Q: The target is a bacterial dinitrogenase iron-molybdenum cofactor biosynthesis domain-containing protein: MKIVIISKAEYVAPRFDLATEVTIYSVISGRTKGEPRTVLLPGPSGDDLCGLILKEDANMIVCGGIEEEHYQYLVWKKIKVVDRVIGKTADVLSLALAGNLQAGAIVRGEVDGGSEK

The starting nanobody, numbered sequentially like the target, is: QVQLVESGGGLVQTGDSLRLSCAASGRIDSRYWMGWFRQAPGKERELVAAIRWGAGLTYYADFAKGRFTISRDNAKNMLYLRMSSLKPEDTAVYYCAASGKRGPPFKISLYAYWGQGTQVTVSS

Here is the predicted structure of the unmutated complex.
């Protein structure tokens, strides 16, 4: 199983169509296997990013905002899309591995001042 | 405005291969789809395959996967459909279509420009 996080450094990238980096995780029995692999695009292109996701045989992607046309294309290709996610890739990955990551998730590492969101 | 002219249809036997061509006149946006649709007698028009004009991303209907290949030549403004392992149920009029906007390739409402169609008949 492969999970692809559309990333910007240590965070989920805010915009799918502006991202130039993906992090690819090979997952066996709910655990990552080996080191994650980072792939860079030469420039932002939602179409090229879709092509990369397909080339990598992704089963699931995690991203921030994504335009409807790219969303529908990936779903048609039988790729699970968990969109509108905010958070650090490590925290987001942990939730995904546990089956607890939902579209629209705001994933926080720490509580600020007694309010949580 | 885009005008589309199909060619390459005909009568073939089960198991044969056939290549359809579509000549496009006018500019096709690199982020738009071109596609092949088909309509059998008494049935609704259905997508066979589509290709993203610039990036070359493809979409195939389930019945077409593994048997049909869509391709394009941007320099010649040509769209192609190679059909192999043809079956009698593939008998239909095949249409070339170009989208007028960005969107999902499987939605027929996306496609603003249509050719006249070319008949493909597959005998048993």
């Amino acid at each position: 199983m492969k999970i692809v996080i559309i990333s910007k450094a240590e965070y989920v990238a805010p915009r799918f169509d502006l991202a130039t980096e993906v992090t690819i995780y090979s997952v066996i029995s709910g655990r990552t296997k080996g080191e994650p692999r980072t792939v860079l695009l030469p420039g932002p292109s939602g179409d090229d990013l879709c092509g990369l996701i397909l080339k990598e045989d992704a089963n699931m992607i995690v991203c921030g905002g994504i335009e409807e046309e790219h969303y529908q294309y990936l779903v048609w290709k039988k790729i699970k899309v968990v969109d509108r996610v905010i958070g650090k890739t490590a925290d987001v990955l942990s939730l995904a591995l546990a089956g607890n990551l939902q579209a629209g998730a705001i994933v926080r590492g720490e509580v600020d001042g007694g309010s949580e969101k | 405005q885009v005008q589309l002219v199909e060619s390459g249809g005909g009568l073939v036997q089960t198991g044969d291969s056939l290549r359809l061509s579509c000549a496009a006149s006018g500019r096709i946006d690199s982020r738009y789809w071109m596609g092949w649709f088909r309509q059998a007698p008494g049935k609704e028009r259905e997508l066979v395959a589509a290709i993203r004009w610039g990036a070359g991303l493809t979409y195939y209907a389930d019945f077409a996967k593994g048997r049909f290949t869509i391709s394009r030549d941007n320099a010649k403004n040509m769209l192609y459909l190679r059909m192999s392992s043809l079956k009698p149920e593939d008998t239909a009029v095949y249409y070339c279509a170009a989208s007028g906007k960005r969107g999902p390739p499987f939605k027929i409402s996306l496609y603003a420009y249509w050719g006249q169609g070319t008949q493909v008949t597959v005998s048993s």

A: All structures and binding changes here are computed predictions, not laboratory measurements.

Q: Trial 1 makes R52Y, L57S and P104Y in the binder. Arg52 forms salt bridges with target Asp47 and Glu69, Leu57 rests against target Asp47 and Tyr73, and Pro104 grazes target Glu69. What happens?

A: Predicted affinity is much lower, with no reliable pose. Losing a positive charge between acidic residues could contribute, as could shrinking the leucine. The starting design remains the reference, the best so far, on which each trial builds.

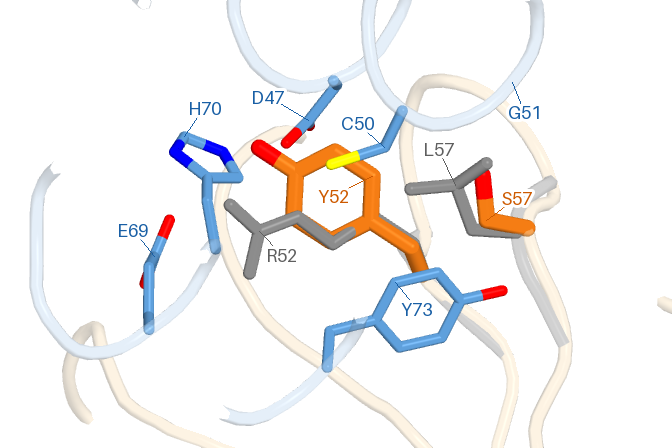
R52Y and L57S overlaid on the reference pose near target Asp47, Glu69 and Tyr73, with old side chains gray, new ones orange and target residues blue. Each close-up shows one of several predicted models, with close polar atoms joined by dashes; the text counts only contacts that most of the models share.

Q: Trial 2 combines T58S, Y59P and P104L. Thr58's backbone hydrogen-bonds to target Tyr73 and Lys77, Tyr59 lies against target Trp76, and Pro104 skims target Glu69.

A: The set is expected to hurt, and its placement is uncertain. Proline may remove aromatic packing and distort the neighboring backbone, though no replacement is isolated.

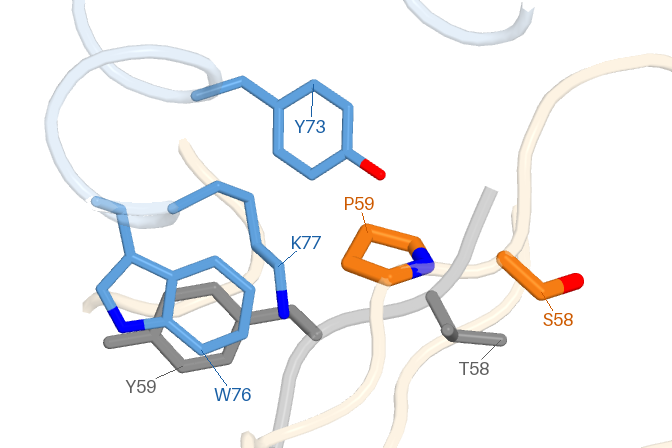
Y59P and T58S beside target Tyr73, Trp76 and Lys77.

Q: What about A55G and S109A in trial 3? Ala55 sits against target Asp47, while Ser109 has no consistent contact.

A: This is a poorer predicted binder, without a dependable pose. Glycine may give up a useful methyl contact and loosen the CDR2 loop.

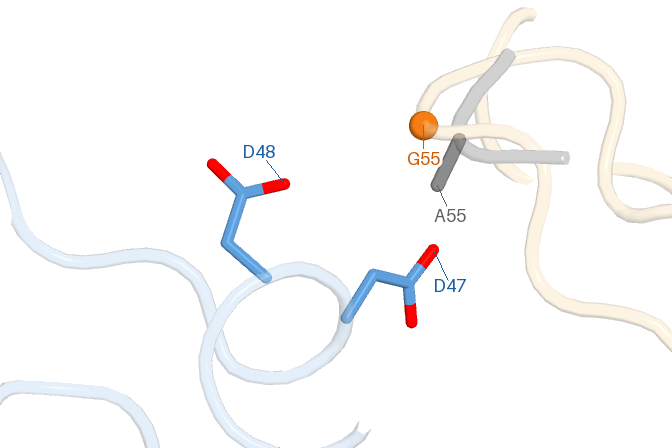
A55G near target Asp47 and Asp48.

Q: Trial 4 brings L57V, Y59L and G103L. Leu57 touches target Asp47 and Tyr73, Tyr59 meets target Trp76, and Gly103's backbone hydrogen-bonds to target Glu69.

A: They are predicted to impair binding severely, leaving the pose unresolved. Smaller side chains at 57 and 59 may leave gaps, while leucine at 103 may crowd the backbone bond.

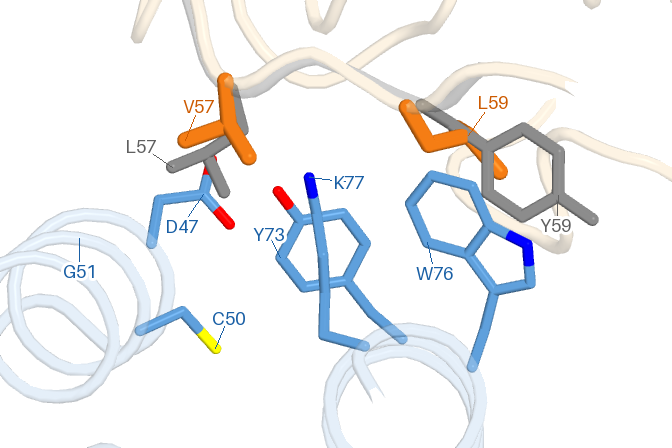
L57V and Y59L overlaid on the reference pose near target Asp47, Tyr73 and Trp76.

Q: Trial 5 pairs T58I with F106L. Thr58 bonds through its backbone to target Tyr73 and Lys77, and Phe106 brushes target Gln72.

A: The pair is predicted to destabilize the complex, and the pose is doubtful. The contacts offer no clear explanation.

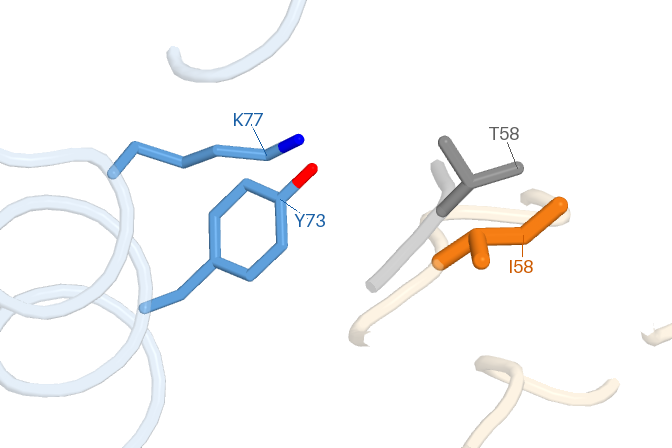
T58I beside target Tyr73 and Lys77.

Q: Trial 6 tries R52K and T58M. Arg52 pairs with target Asp47 and Glu69, and Thr58 has those backbone bonds to target Tyr73 and Lys77.

A: Predicted affinity is higher, and this becomes the reference. Lys52 retains the salt bridges and Met58 the backbone bonds, while binder Arg102 stops packing against target Glu69. Lysine preserves the charge that suits this acidic patch, but the contacts do not explain the gain.

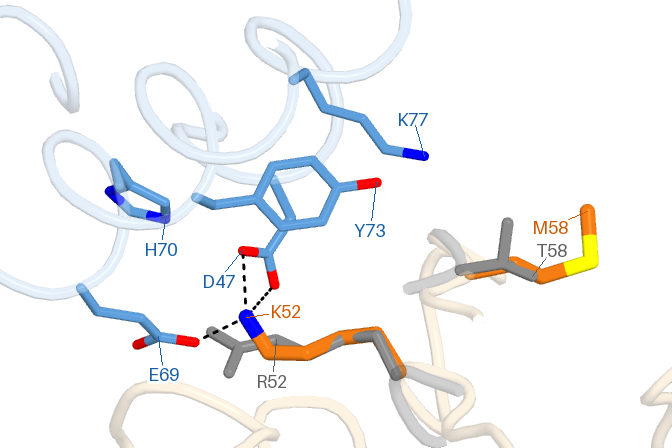
R52K and T58M among target Asp47, Glu69, Tyr73 and Lys77.

Q: Trial 7 is Y59Q alone, replacing the ring that lies against target Trp76.

A: It is expected to hurt badly, and no trustworthy pose emerges. A flexible, polar glutamine probably cannot replace tyrosine's broad aromatic surface against tryptophan.

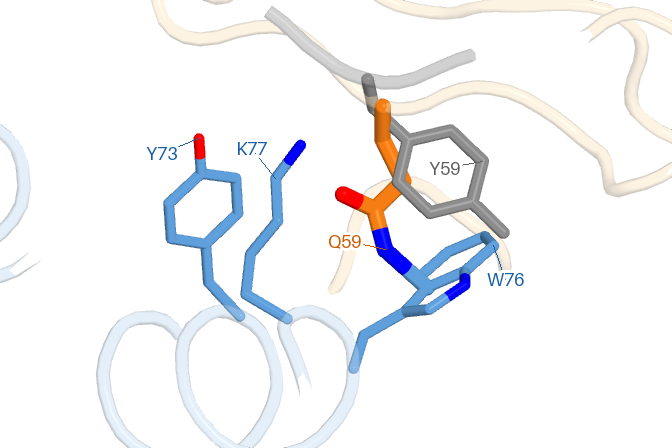
Y59Q near target Tyr73, Trp76 and Lys77.

Q: Trial 8 introduces W33R, L57Y and P105R. In the reference, Trp33 contacts target Tyr73, Leu57 nestles against target Asp47, Cys50 and Tyr73, and Pro105 meets target Trp76.

A: The result is a far poorer predicted binder of uncertain placement. Arginines may suit these aromatic contacts less well, and tyrosine may be too bulky at 57; their effects cannot be separated.

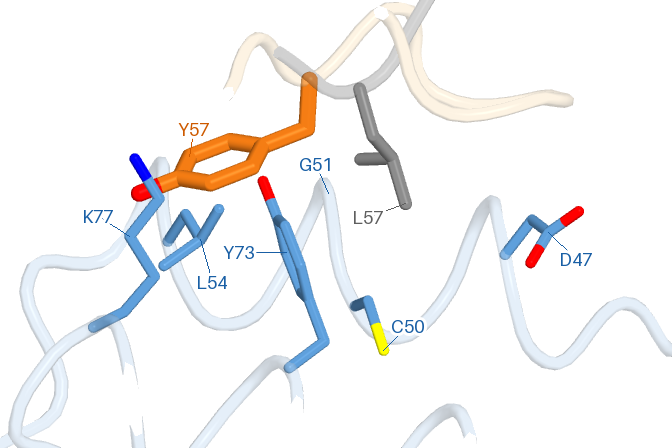
L57Y overlaid on the reference pose near target Asp47, Cys50 and Tyr73.

Q: How do G103Y, P105L and F106Y fare in trial 9? Gly103 now just grazes target Glu69, while Pro105 and Phe106 lean on target Trp76.

A: They are predicted to destabilize the complex greatly, with no settled pose. The added bulk may crowd this stretch of CDR3.

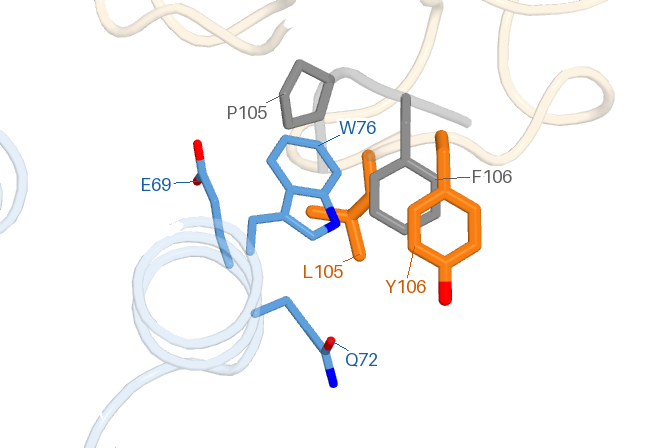
F106Y and P105L near target Glu69, Gln72 and Trp76.

Q: Trial 10 makes P104V and F106M. Pro104 rests on target Gln72, and Phe106 on target Trp76.

A: Together they are predicted to improve binding, and both carry forward. Val104 keeps the Gln72 contact, whereas Met106 has no lasting target contact. Removing proline's constraint may let the loop settle, and the ring at 106 appears dispensable.

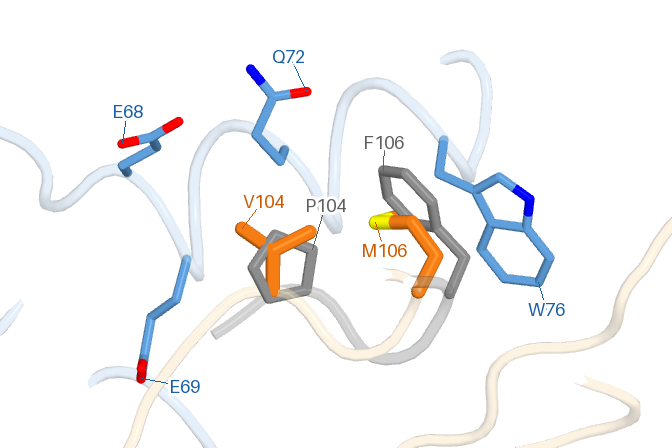
P104V and F106M near target Glu69, Gln72 and Trp76.

Q: Trial 11 tests S30V and M58Y. Ser30 skims target Asp47, and Met58's backbone hydrogen-bonds to target Tyr73.

A: Predicted affinity is far lower, and the pose is unreliable. A bulky ring might displace that backbone, or valine might sit poorly beside the aspartate.

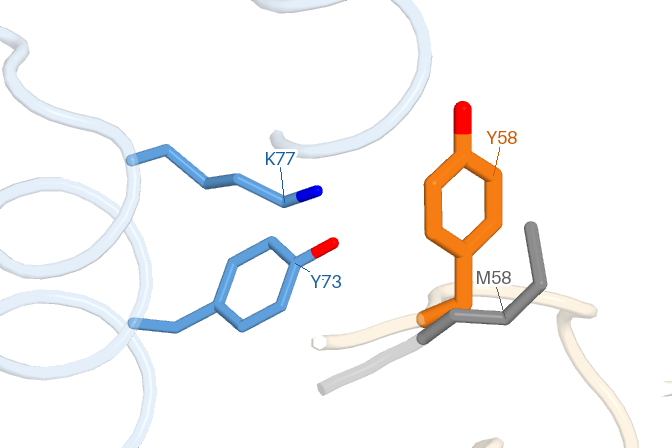
M58Y beside target Tyr73 and Lys77.

Q: Trial 12 takes A55G by itself, removing the methyl group that touches target Asp47.

A: It is predicted to impair binding sharply, with no convincing pose. This time glycine is the only change, suggesting that position 55 needs a side chain for packing or loop shape.

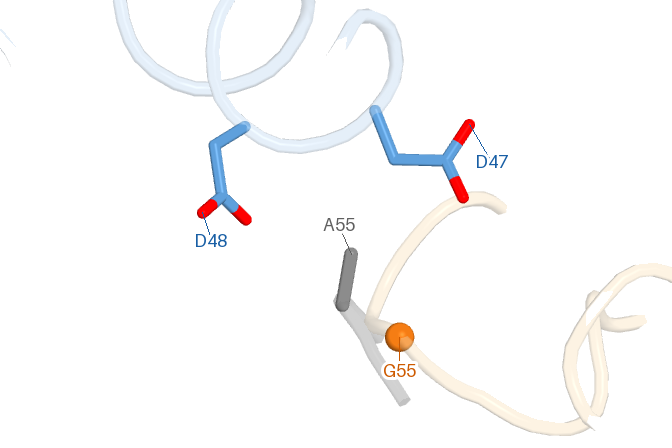
A55G beside target Asp47 and Asp48.

Q: Trial 13 combines A55S, P105G and M106G. Ala55 touches target Asp47; neither Pro105 nor Met106 now has a steady contact.

A: This is a better predicted binder and the new reference. Ser55 keeps the packing and adds a hydrogen bond to Asp47, the glycines make no stable contact, and binder Tyr59 gains packing against target Tyr73. A small hydroxyl plausibly suits the carboxylate, though the glycines may share the credit.

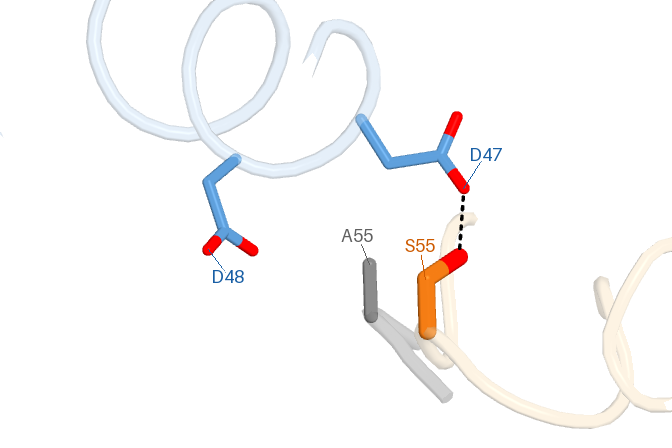
A55S beside target Asp47 and Asp48.

Q: Trial 14 makes K52P and V104R. Lys52 forms salt bridges with target Asp47 and Glu69, and Val104 lies against target Gln72.

A: The pair is expected to hurt greatly, and the pose is unresolved. As with tyrosine at 52, the positive charge there disappears, a plausible cause, although arginine at 104 could also interfere.

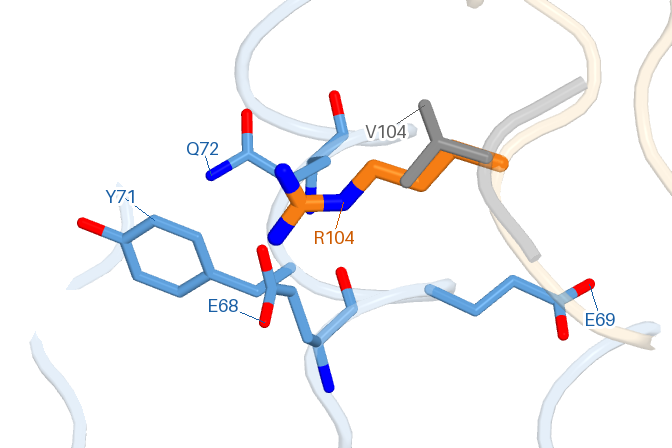
V104R overlaid on the reference pose near target Glu68, Glu69 and Gln72.

Q: Trial 15 isolates L57V, where leucine fits against target Asp47, Cys50 and Tyr73.

A: Predicted affinity is much lower, with placement in doubt. Valine is also hydrophobic, but shorter and branched nearer the backbone, so leucine's reach and shape probably matter.

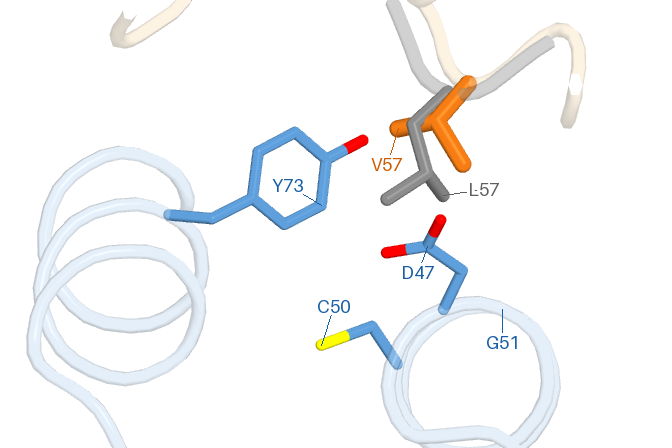
L57V overlaid on the reference pose near target Asp47, Cys50 and Tyr73.

Q: Trial 16 is R102M. Arg102 forms a salt bridge with target Glu67.

A: The replacement is predicted to stabilize the complex and joins the reference. Met102 only brushes target Glu69, while binder Met58 regains its backbone hydrogen bond to target Lys77. Exposed salt bridges often contribute little, and giving this one up may let the binder seat better.

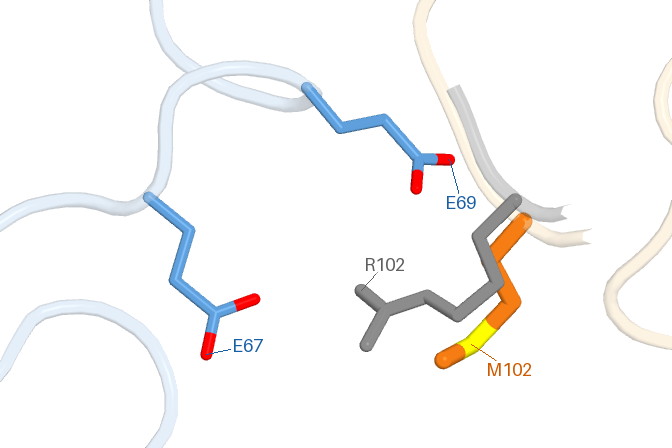
R102M near target Glu67 and Glu69.

Q: Trial 17 pairs G103P with V104I. Gly103's backbone hydrogen-bonds to target Glu69, and Val104 contacts target Gln72.

A: They are predicted to impair binding heavily, and the binder shifts. Pro103 meets target Trp76, and Ile104 stays on Gln72. Binder Tyr59 gains a hydrogen bond to Trp76 but leaves target Tyr73, and binder Met102 settles against Gln72 and Tyr73. Hydrogen bonds from binder Trp33 to Glu69 and binder Met58 to target Lys77 disappear. Proline, rigid and lacking an amide hydrogen, may break the backbone bond at 103 and prompt the shift.

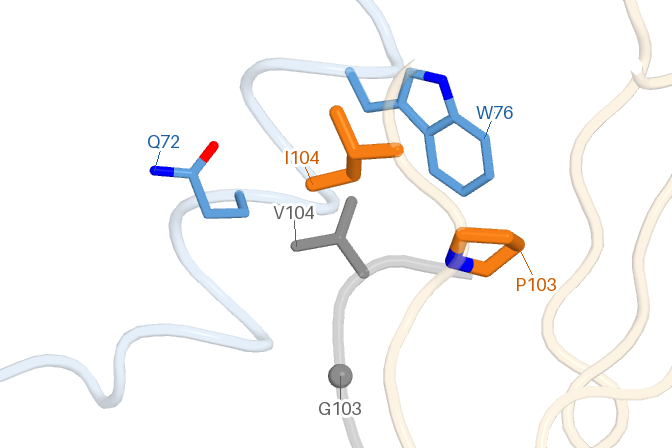
V104I and G103P near target Gln72 and Trp76, with the old binder overlaid on the new pose.

Q: Trial 18 makes Y59I and G103H. Tyr59 lies against target Tyr73 and Trp76, and Gly103 has its backbone bond to target Glu69.

A: This is a much poorer predicted binder, lacking a reliable pose. Losing the ring at 59 and crowding 103 are both plausible causes.

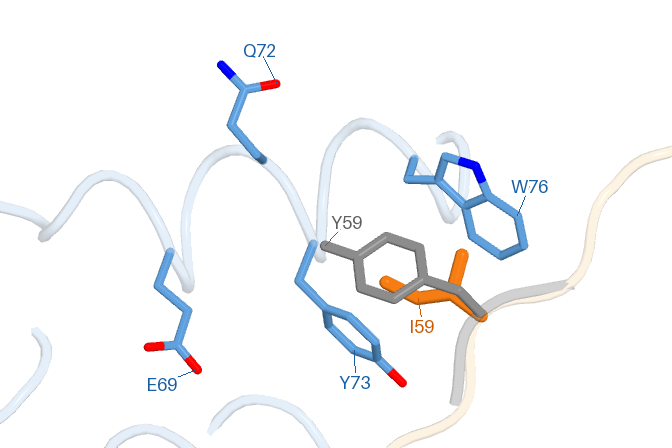
Y59I overlaid on the reference pose near target Tyr73 and Trp76.

Q: Which design is best overall?

A: The trial 16 design, whose interface is confidently modelled and whose predicted affinity is far higher than the start's. It carries R52K, A55S, T58M, R102M, P104V, P105G and F106G: QVQLVESGGGLVQTGDSLRLSCAASGRIDSRYWMGWFRQAPGKERELVAAIKWGSGLMYYADFAKGRFTISRDNAKNMLYLRMSSLKPEDTAVYYCAASGKMGVGGKISLYAYWGQGTQVTVSS

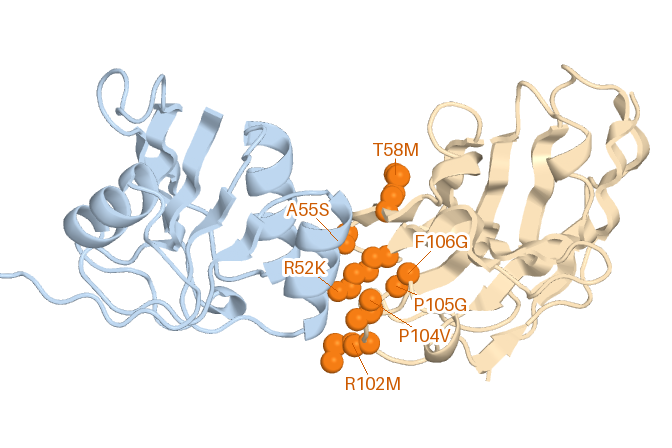
The whole final complex, with the target pale blue, the binder pale orange and side chains differing from the start as orange spheres.

Q: What does this target want from a binder?

A: The predictions favor a positive charge at binder position 52, between target Asp47 and Glu69, and a small side chain at 55, with serine able to hydrogen-bond to Asp47. They favor leucine at 57 against target Asp47, Cys50 and Tyr73, and tyrosine at 59 against target Tyr73 and Trp76. Binder Trp33 adds packing on Tyr73 and a hydrogen bond to Glu69.

Backbone bonds run from binder Met58 to target Lys77 and from binder Gly103 to target Glu69. In CDR3, methionine is preferred to arginine at 102, valine fits at 104 against target Gln72, and 105 and 106 tolerate glycine.

The clearest things to avoid, each predicted to hurt alone, are glycine at 55, valine at 57 and glutamine at 59. Removing the charge at 52 or adding a side chain at 103 also looks unfavorable, though those replacements appear only in combinations.